# Fitting a minibinder to the aromatic surface of a Legionella hemolysin

How does a small protein grip a surface where aromatic rings sit among polar side chains, charges and exposed loop backbone? Covering the rings can release water favorably, but any polar group buried along the way needs a new partner. That was the problem this site on a Legionella hemolysin posed for a 67-residue minibinder. All the structures and binding effects here were computed, and it would take experiments to confirm them.

The target sequence was: MKKISILISLLFINLSYADEPNDQSLKEYCEQSSGQVERMPAQFSTKTGLVEGFSKDFCTFKIDGGFIAVGLGTFASTSPNIAATFIKQLPPISHDSPLFKGKYENPSLNFCKNIGGASIAFLANGGFSNALGQTDMCVFGDGSMVSGWSLIYIANGRKGYHLVRDKIKAEPLAIKMPS

The binder started as: MDLEDMAEDEEEKELVRLYESAKDEESIKKAYRKLKELEKEGRDNFFLLNLKSLIKQKARKKKVVLE

Each variant was made from, and compared with, the best design up to that point, which I'll call the parent sequence. Mutations were always in the binder.

## The third helix and the N-terminal loop

We began in the binder's third helix, with K to V at position 61, and the variant ranked higher. The lysine had made no lasting contact with the target, whereas valine rested against the target's L132. A compact hydrophobic side chain probably suited that leucine better than a long, charged one. V61 joined the parent sequence.

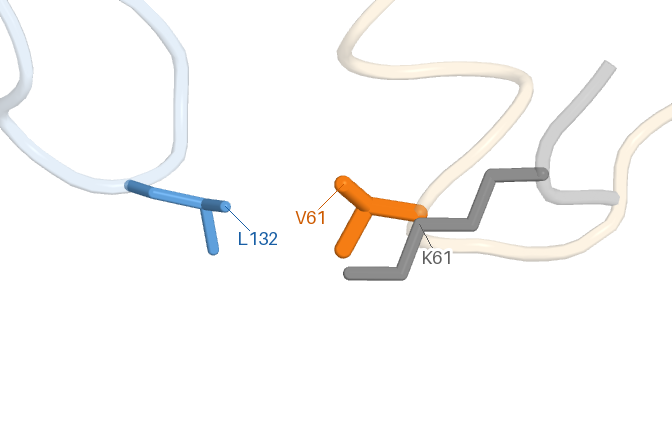
K to V at position 61 beside target L132, with the old side chain in gray, the new one in orange and target residues in blue. Here and below, any dashes link polar atoms that lie close in one sampled model; the text follows the consensus of the predictions, so the two can differ.

Next came F to W at position 47, which was predicted to bind worse. The phenylalanine had only grazed the target's Y153, yet with tryptophan the binder could not be placed reliably. Perhaps the larger ring lacked room, but there were no trustworthy contacts to check. F47 stayed.

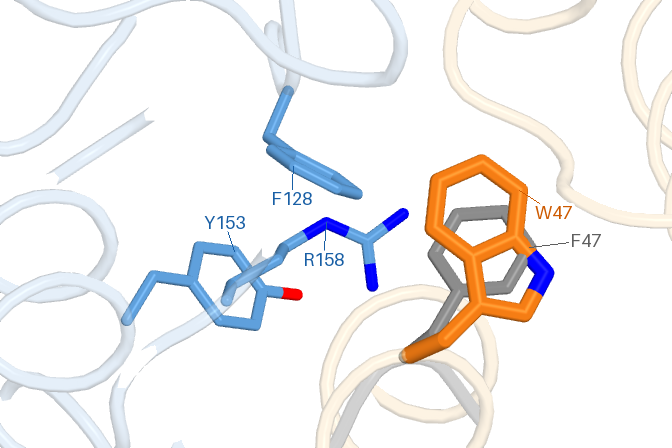
F to W at position 47, with target F128, Y153 and R158.

Two loop mutations, L to Y at position 3 and D to Y at position 44, together came out ahead in the prediction. Where leucine had lain against the target's G127, Y3 met the ring of target F128 and hydrogen-bonded to the backbone of S129. At position 44, the contact with target H95 became lighter. Position 3 looked the likelier source of the gain, though the pair could not be separated. Both tyrosines were carried forward.

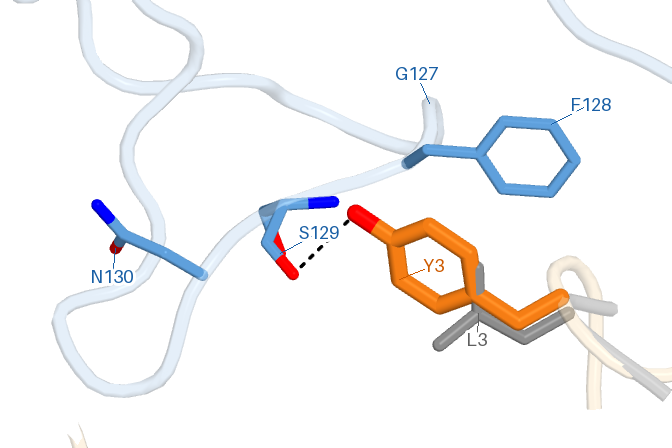
L to Y at position 3, with target G127, F128, S129 and N130.

With Y to F at position 3 and S to N at position 53, the binder ranked far lower. Y3's contacts with target F128 and S129 were gone, as was S53's with target N106. The binder had moved, putting F3 along target F44, S45 and T46 and N53 against target F54, while its M6 lost several partners. Removing the tyrosine hydroxyl may have loosened an anchor, but either mutation could have been responsible. Neither was kept.

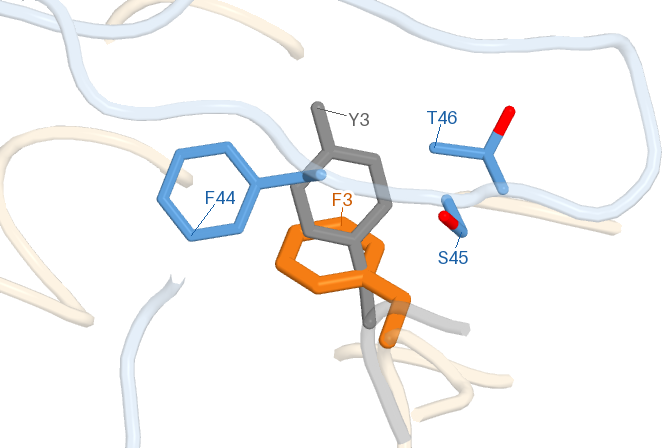
Y to F at position 3, with the old binder laid onto the new pose near target F44, S45 and T46.

## Around the target's W149 and Y153

Changing F to E at position 46 made the binder less likely to bind, by the model. Phenylalanine had nestled among the target's H95, F100, I152, Y153 and N156. Glutamate gained a hydrogen bond to N156 and a salt bridge with target R158, but let go of H95 and F100. Those polar gains apparently did not repay the cost of putting a charge in a largely hydrophobic pocket, and F46 remained.

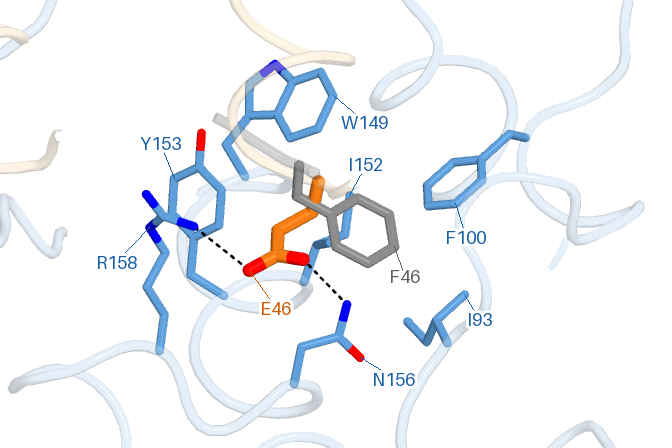
F to E at position 46, among target residues including F100, I152, Y153, N156 and R158.

One helical turn along, N to F at position 50 ranked worse. Asparagine had hydrogen-bonded to the target's W149 and Y153. Phenylalanine lay against target F128 and W149 but could make neither bond, and the binder's Y3 lost its contact with F128. Remember that tryptophan and tyrosine have polar edges; here those edges seemed to need a partner. The mutation was dropped.

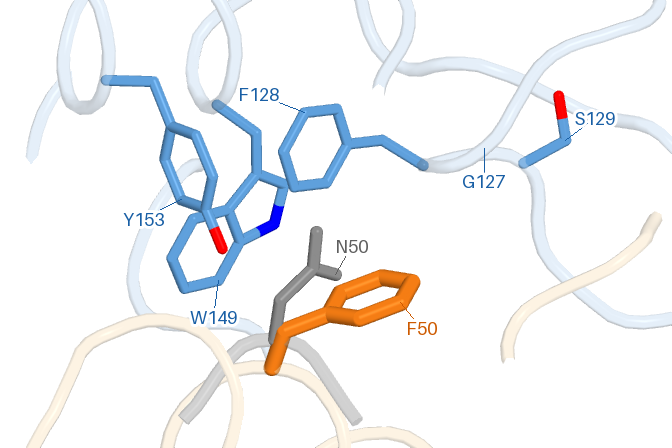
N to F at position 50, with target residues including F128, W149 and Y153.

The variant combining F to Y at position 47 with K to I at position 58 was predicted to bind far worse. Both original residues had made only glancing contacts. Y47 now leaned on target F128 and R158, and I58 sat more firmly against target A131, while the binder's M6 lost its packing against R158. Mostly fuller contacts did not explain so large a drop, and the parent sequence stood.

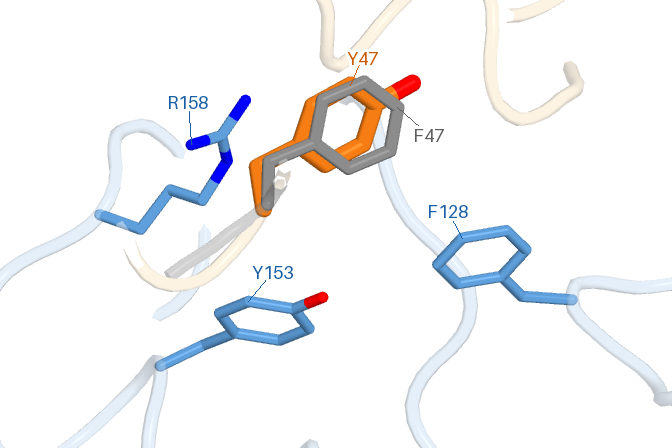
F to Y at position 47, with target F128, Y153 and R158.

In the N-terminal loop, M to F at position 6 came out far behind in the prediction. Methionine had threaded among the target's G65, G66, F128, Y153 and R158, with its backbone hydrogen-bonded to R158. Phenylalanine left the binding arrangement uncertain. A rigid ring plausibly could not follow the path of that flexible side chain, and M6 was retained.

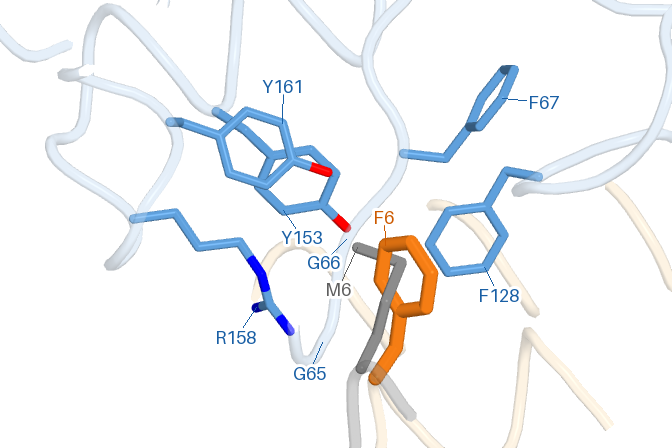
M to F at position 6, with target residues including G65, G66, F128, Y153 and R158.

Pairing F to M at position 46 with Q to N at position 57 gave a variant that ranked far worse. F46 had filled its pocket, while Q57 had hydrogen-bonded to target N130 and the backbone of A131. No dependable complex emerged afterward. The shorter amide might have fallen short of its partners, or methionine might have fitted the pocket poorly. Both were discarded.

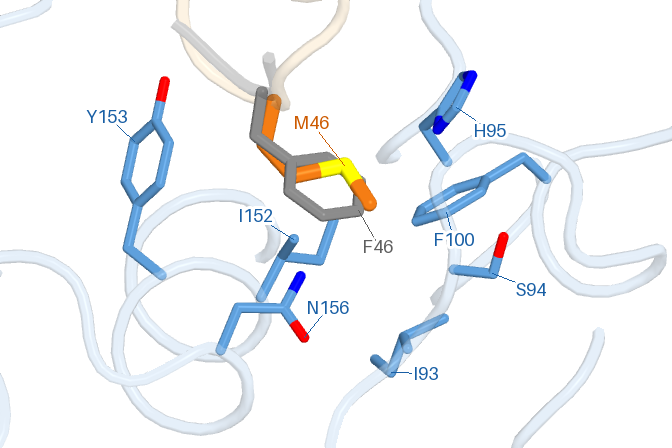
F to M at position 46, with target residues including H95, F100, I152 and Y153.

With N to H at position 50, the binder was far more likely to bind, by the model. Histidine gave up asparagine's hydrogen bond to target W149 but kept the one to Y153, and it laid its ring against F128 and W149. Phenylalanine had reached those same rings without any hydrogen bond, so the advantage probably lay in offering a flat face and a polar nitrogen at once. H50 entered the parent sequence.

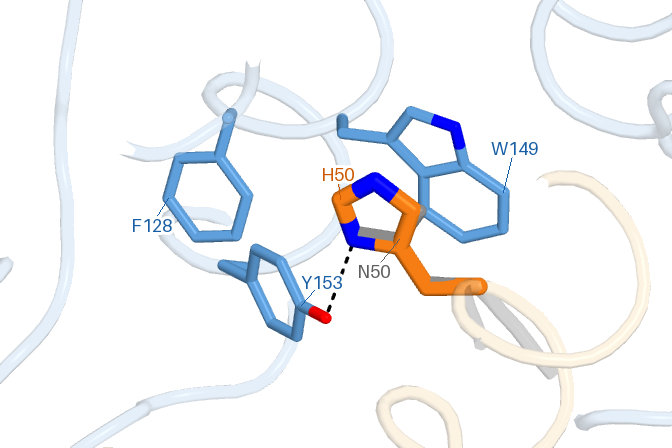
N to H at position 50, with target F128, W149 and Y153.

## Along the target's loops

Together, F to S at position 47 and K to Q at position 58 ranked far lower. Locally, little changed: serine skimmed target Y153, as phenylalanine had, along with R158, and glutamine kept lysine's contact with target A131. But the whole binder shifted, its Y3 leaving target F128 and S129 and its K13 pairing with target D64. F47 may have helped hold the binder's shape, although this variant did not isolate it. Neither mutation was adopted.

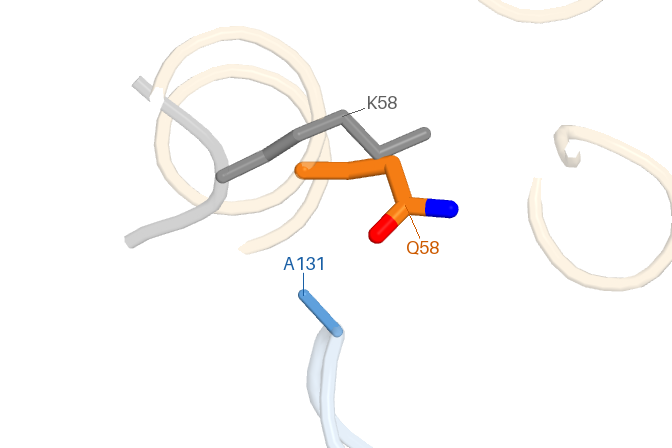
K to Q at position 58, beside target A131.

The mutation L to P at position 49 was predicted to bind far worse. Leucine had spanned the target's P107 and W149, whereas proline scarcely reached W149. Proline also lacks the backbone NH that a helix uses for hydrogen bonding, so it probably cost both packing and helical stability. New contacts from the binder's E8 to target R158 and K159 did not compensate, and L49 stayed.

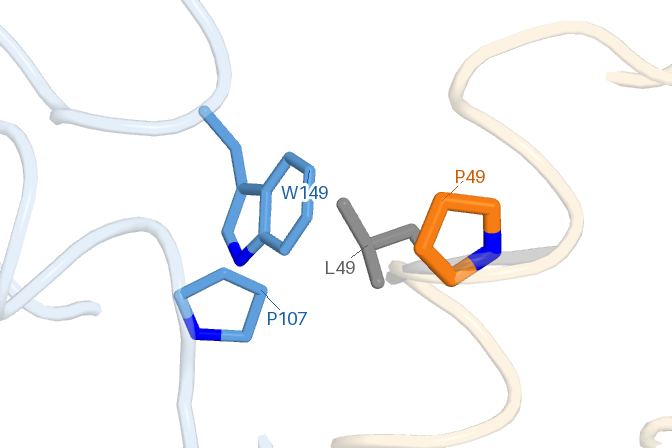
L to P at position 49, with target P107 and W149.

Swapping D to L at position 5 left the ranking essentially unchanged. Aspartate had rested against the target's G65, and leucine merely brushed it. Neither the charge nor that contact seemed to matter much, and the parent sequence kept D5.

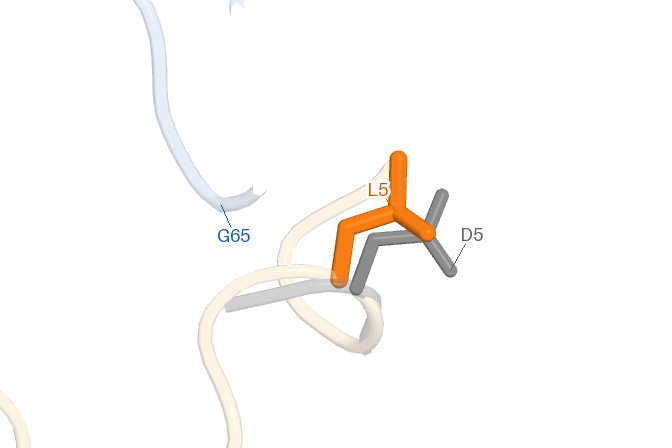
D to L at position 5, beside target G65.

## The F100 pocket and the rest of the helix face

A variant with F to I at position 46 and K to M at position 58 ranked better. Isoleucine lost phenylalanine's contact with target N156 but held on to H95, F100, I152 and Y153, while methionine, like lysine, lay against target A131. The binder's L49 also reached target F100, and its S53 reached target P107. A smaller pocket residue may have let the helix settle closer, or removing a charge beside A131 may have helped. Both mutations went forward, sharing the credit.

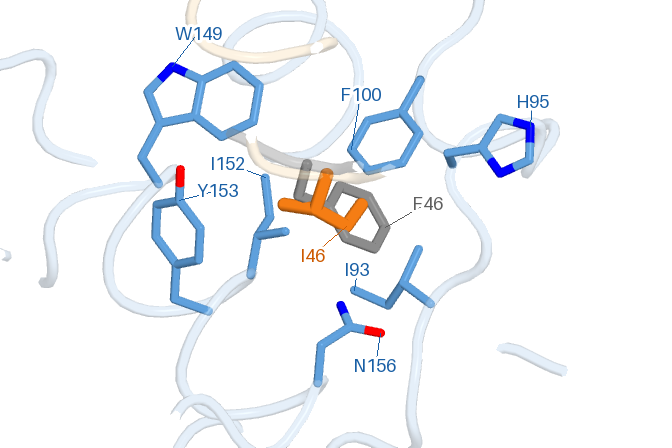
F to I at position 46, with target residues including H95, F100, I152, Y153 and N156.

Then came Y to S at position 44 with H to W at position 50, a variant far less likely to bind, by the model. Y44 had contacted target H95, and H50 had sat against target W149 and Y153, hydrogen-bonding to the latter. The new complex was too uncertain to interpret. Tryptophan may have been too bulky to preserve that bond, though losing the tyrosine could also have mattered. The parent sequence was unchanged.

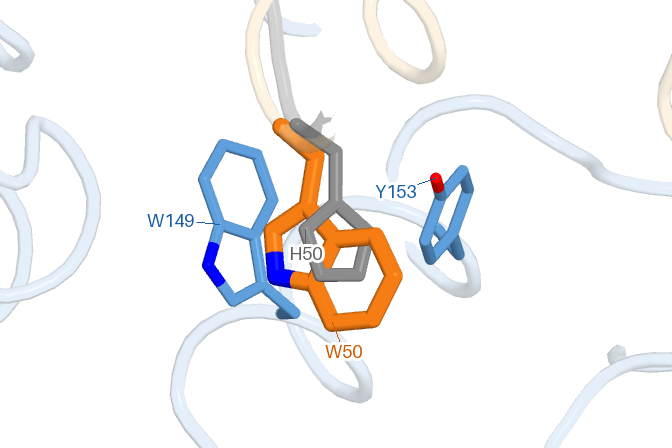
H to W at position 50, with the variant laid onto the earlier design's pose beside target W149 and Y153.

Farther along the helix, V to N at position 61 came out behind in the prediction. Valine had fitted against target L132, which asparagine hardly reached. Since valine had now outranked both a charged residue and a neutral polar one, hydrophobic contact was the simplest explanation. V61 was kept.

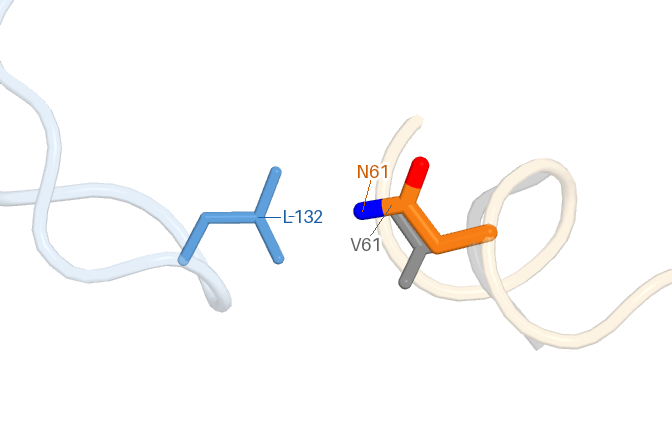
V to N at position 61, beside target L132.

## The edges at F128 and A131

Combining Y to T at position 3 with M to I at position 6 ranked lower. Threonine found no stable replacement for tyrosine's contact with target F128. Isoleucine traded methionine's broad contacts and backbone hydrogen bond for faint ones with target N156, G157 and R158. The binder slid, and its S53 left target N106 and P107. The shorter, branched side chains probably anchored the loop less well, though their separate effects were unknown. Both were set aside.

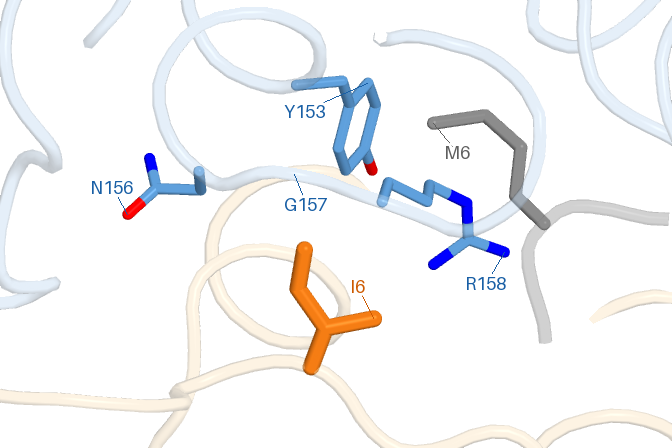
M to I at position 6, with the old binder laid onto the new pose near target Y153, N156, G157 and R158.

With M to L at position 58, the prediction came out about level. Both side chains rested against target A131, whose small methyl group apparently had little preference between them. M58 remained.

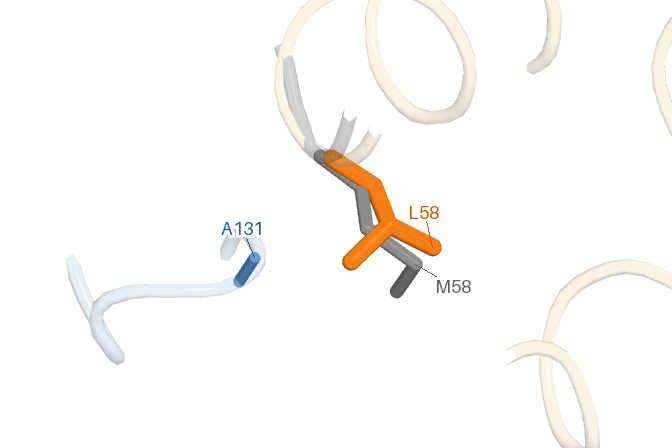
M to L at position 58, beside target A131.

## The interface as a whole

The best design overall was the variant that introduced I46 and M58, having inherited Y3, Y44, H50 and V61. It was predicted to bind far better than the starting design, and its interface was modelled with confidence.

Its sequence was: MDYEDMAEDEEEKELVRLYESAKDEESIKKAYRKLKELEKEGRYNIFLLHLKSLIKQMARVKKVVLE

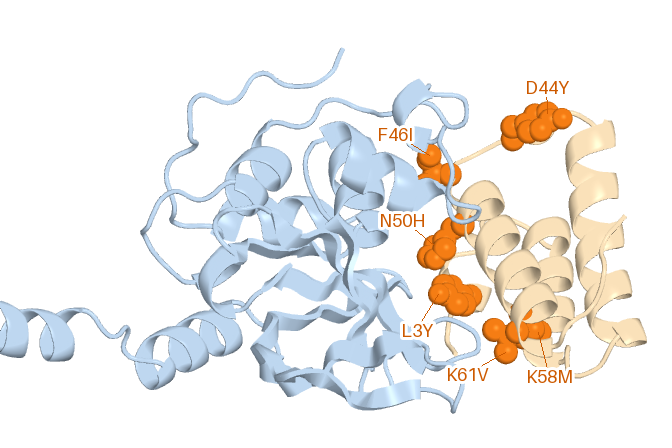
The whole final complex, with the target in pale blue, the binder in pale orange and side chains that differ from the start as orange spheres.

So what did this target want? The predictions favored a helix with hydrophobic side chains at positions 46 and 49, covering the target's F100, P107, W149 and I152. At position 50 they favored histidine, a small ring able to hydrogen-bond to target Y153. Farther along, the best binder set Q57 against target N130 and A131, paired R60 with target E105, and met target L132 with a compact hydrophobic residue at position 61. Methionine and leucine served about equally at position 58. In the N-terminal loop, the favored residues were tyrosine at position 3, beside target F128, and flexible methionine at position 6.

The predictions argued against a negative charge at position 46, proline at 49, a ring without hydrogen-bonding ability at 50, a polar residue at 61 and phenylalanine at 6. They also favored leaving the binder's F47 alone: its contacts with the target were slight, yet every variant that replaced it ranked lower.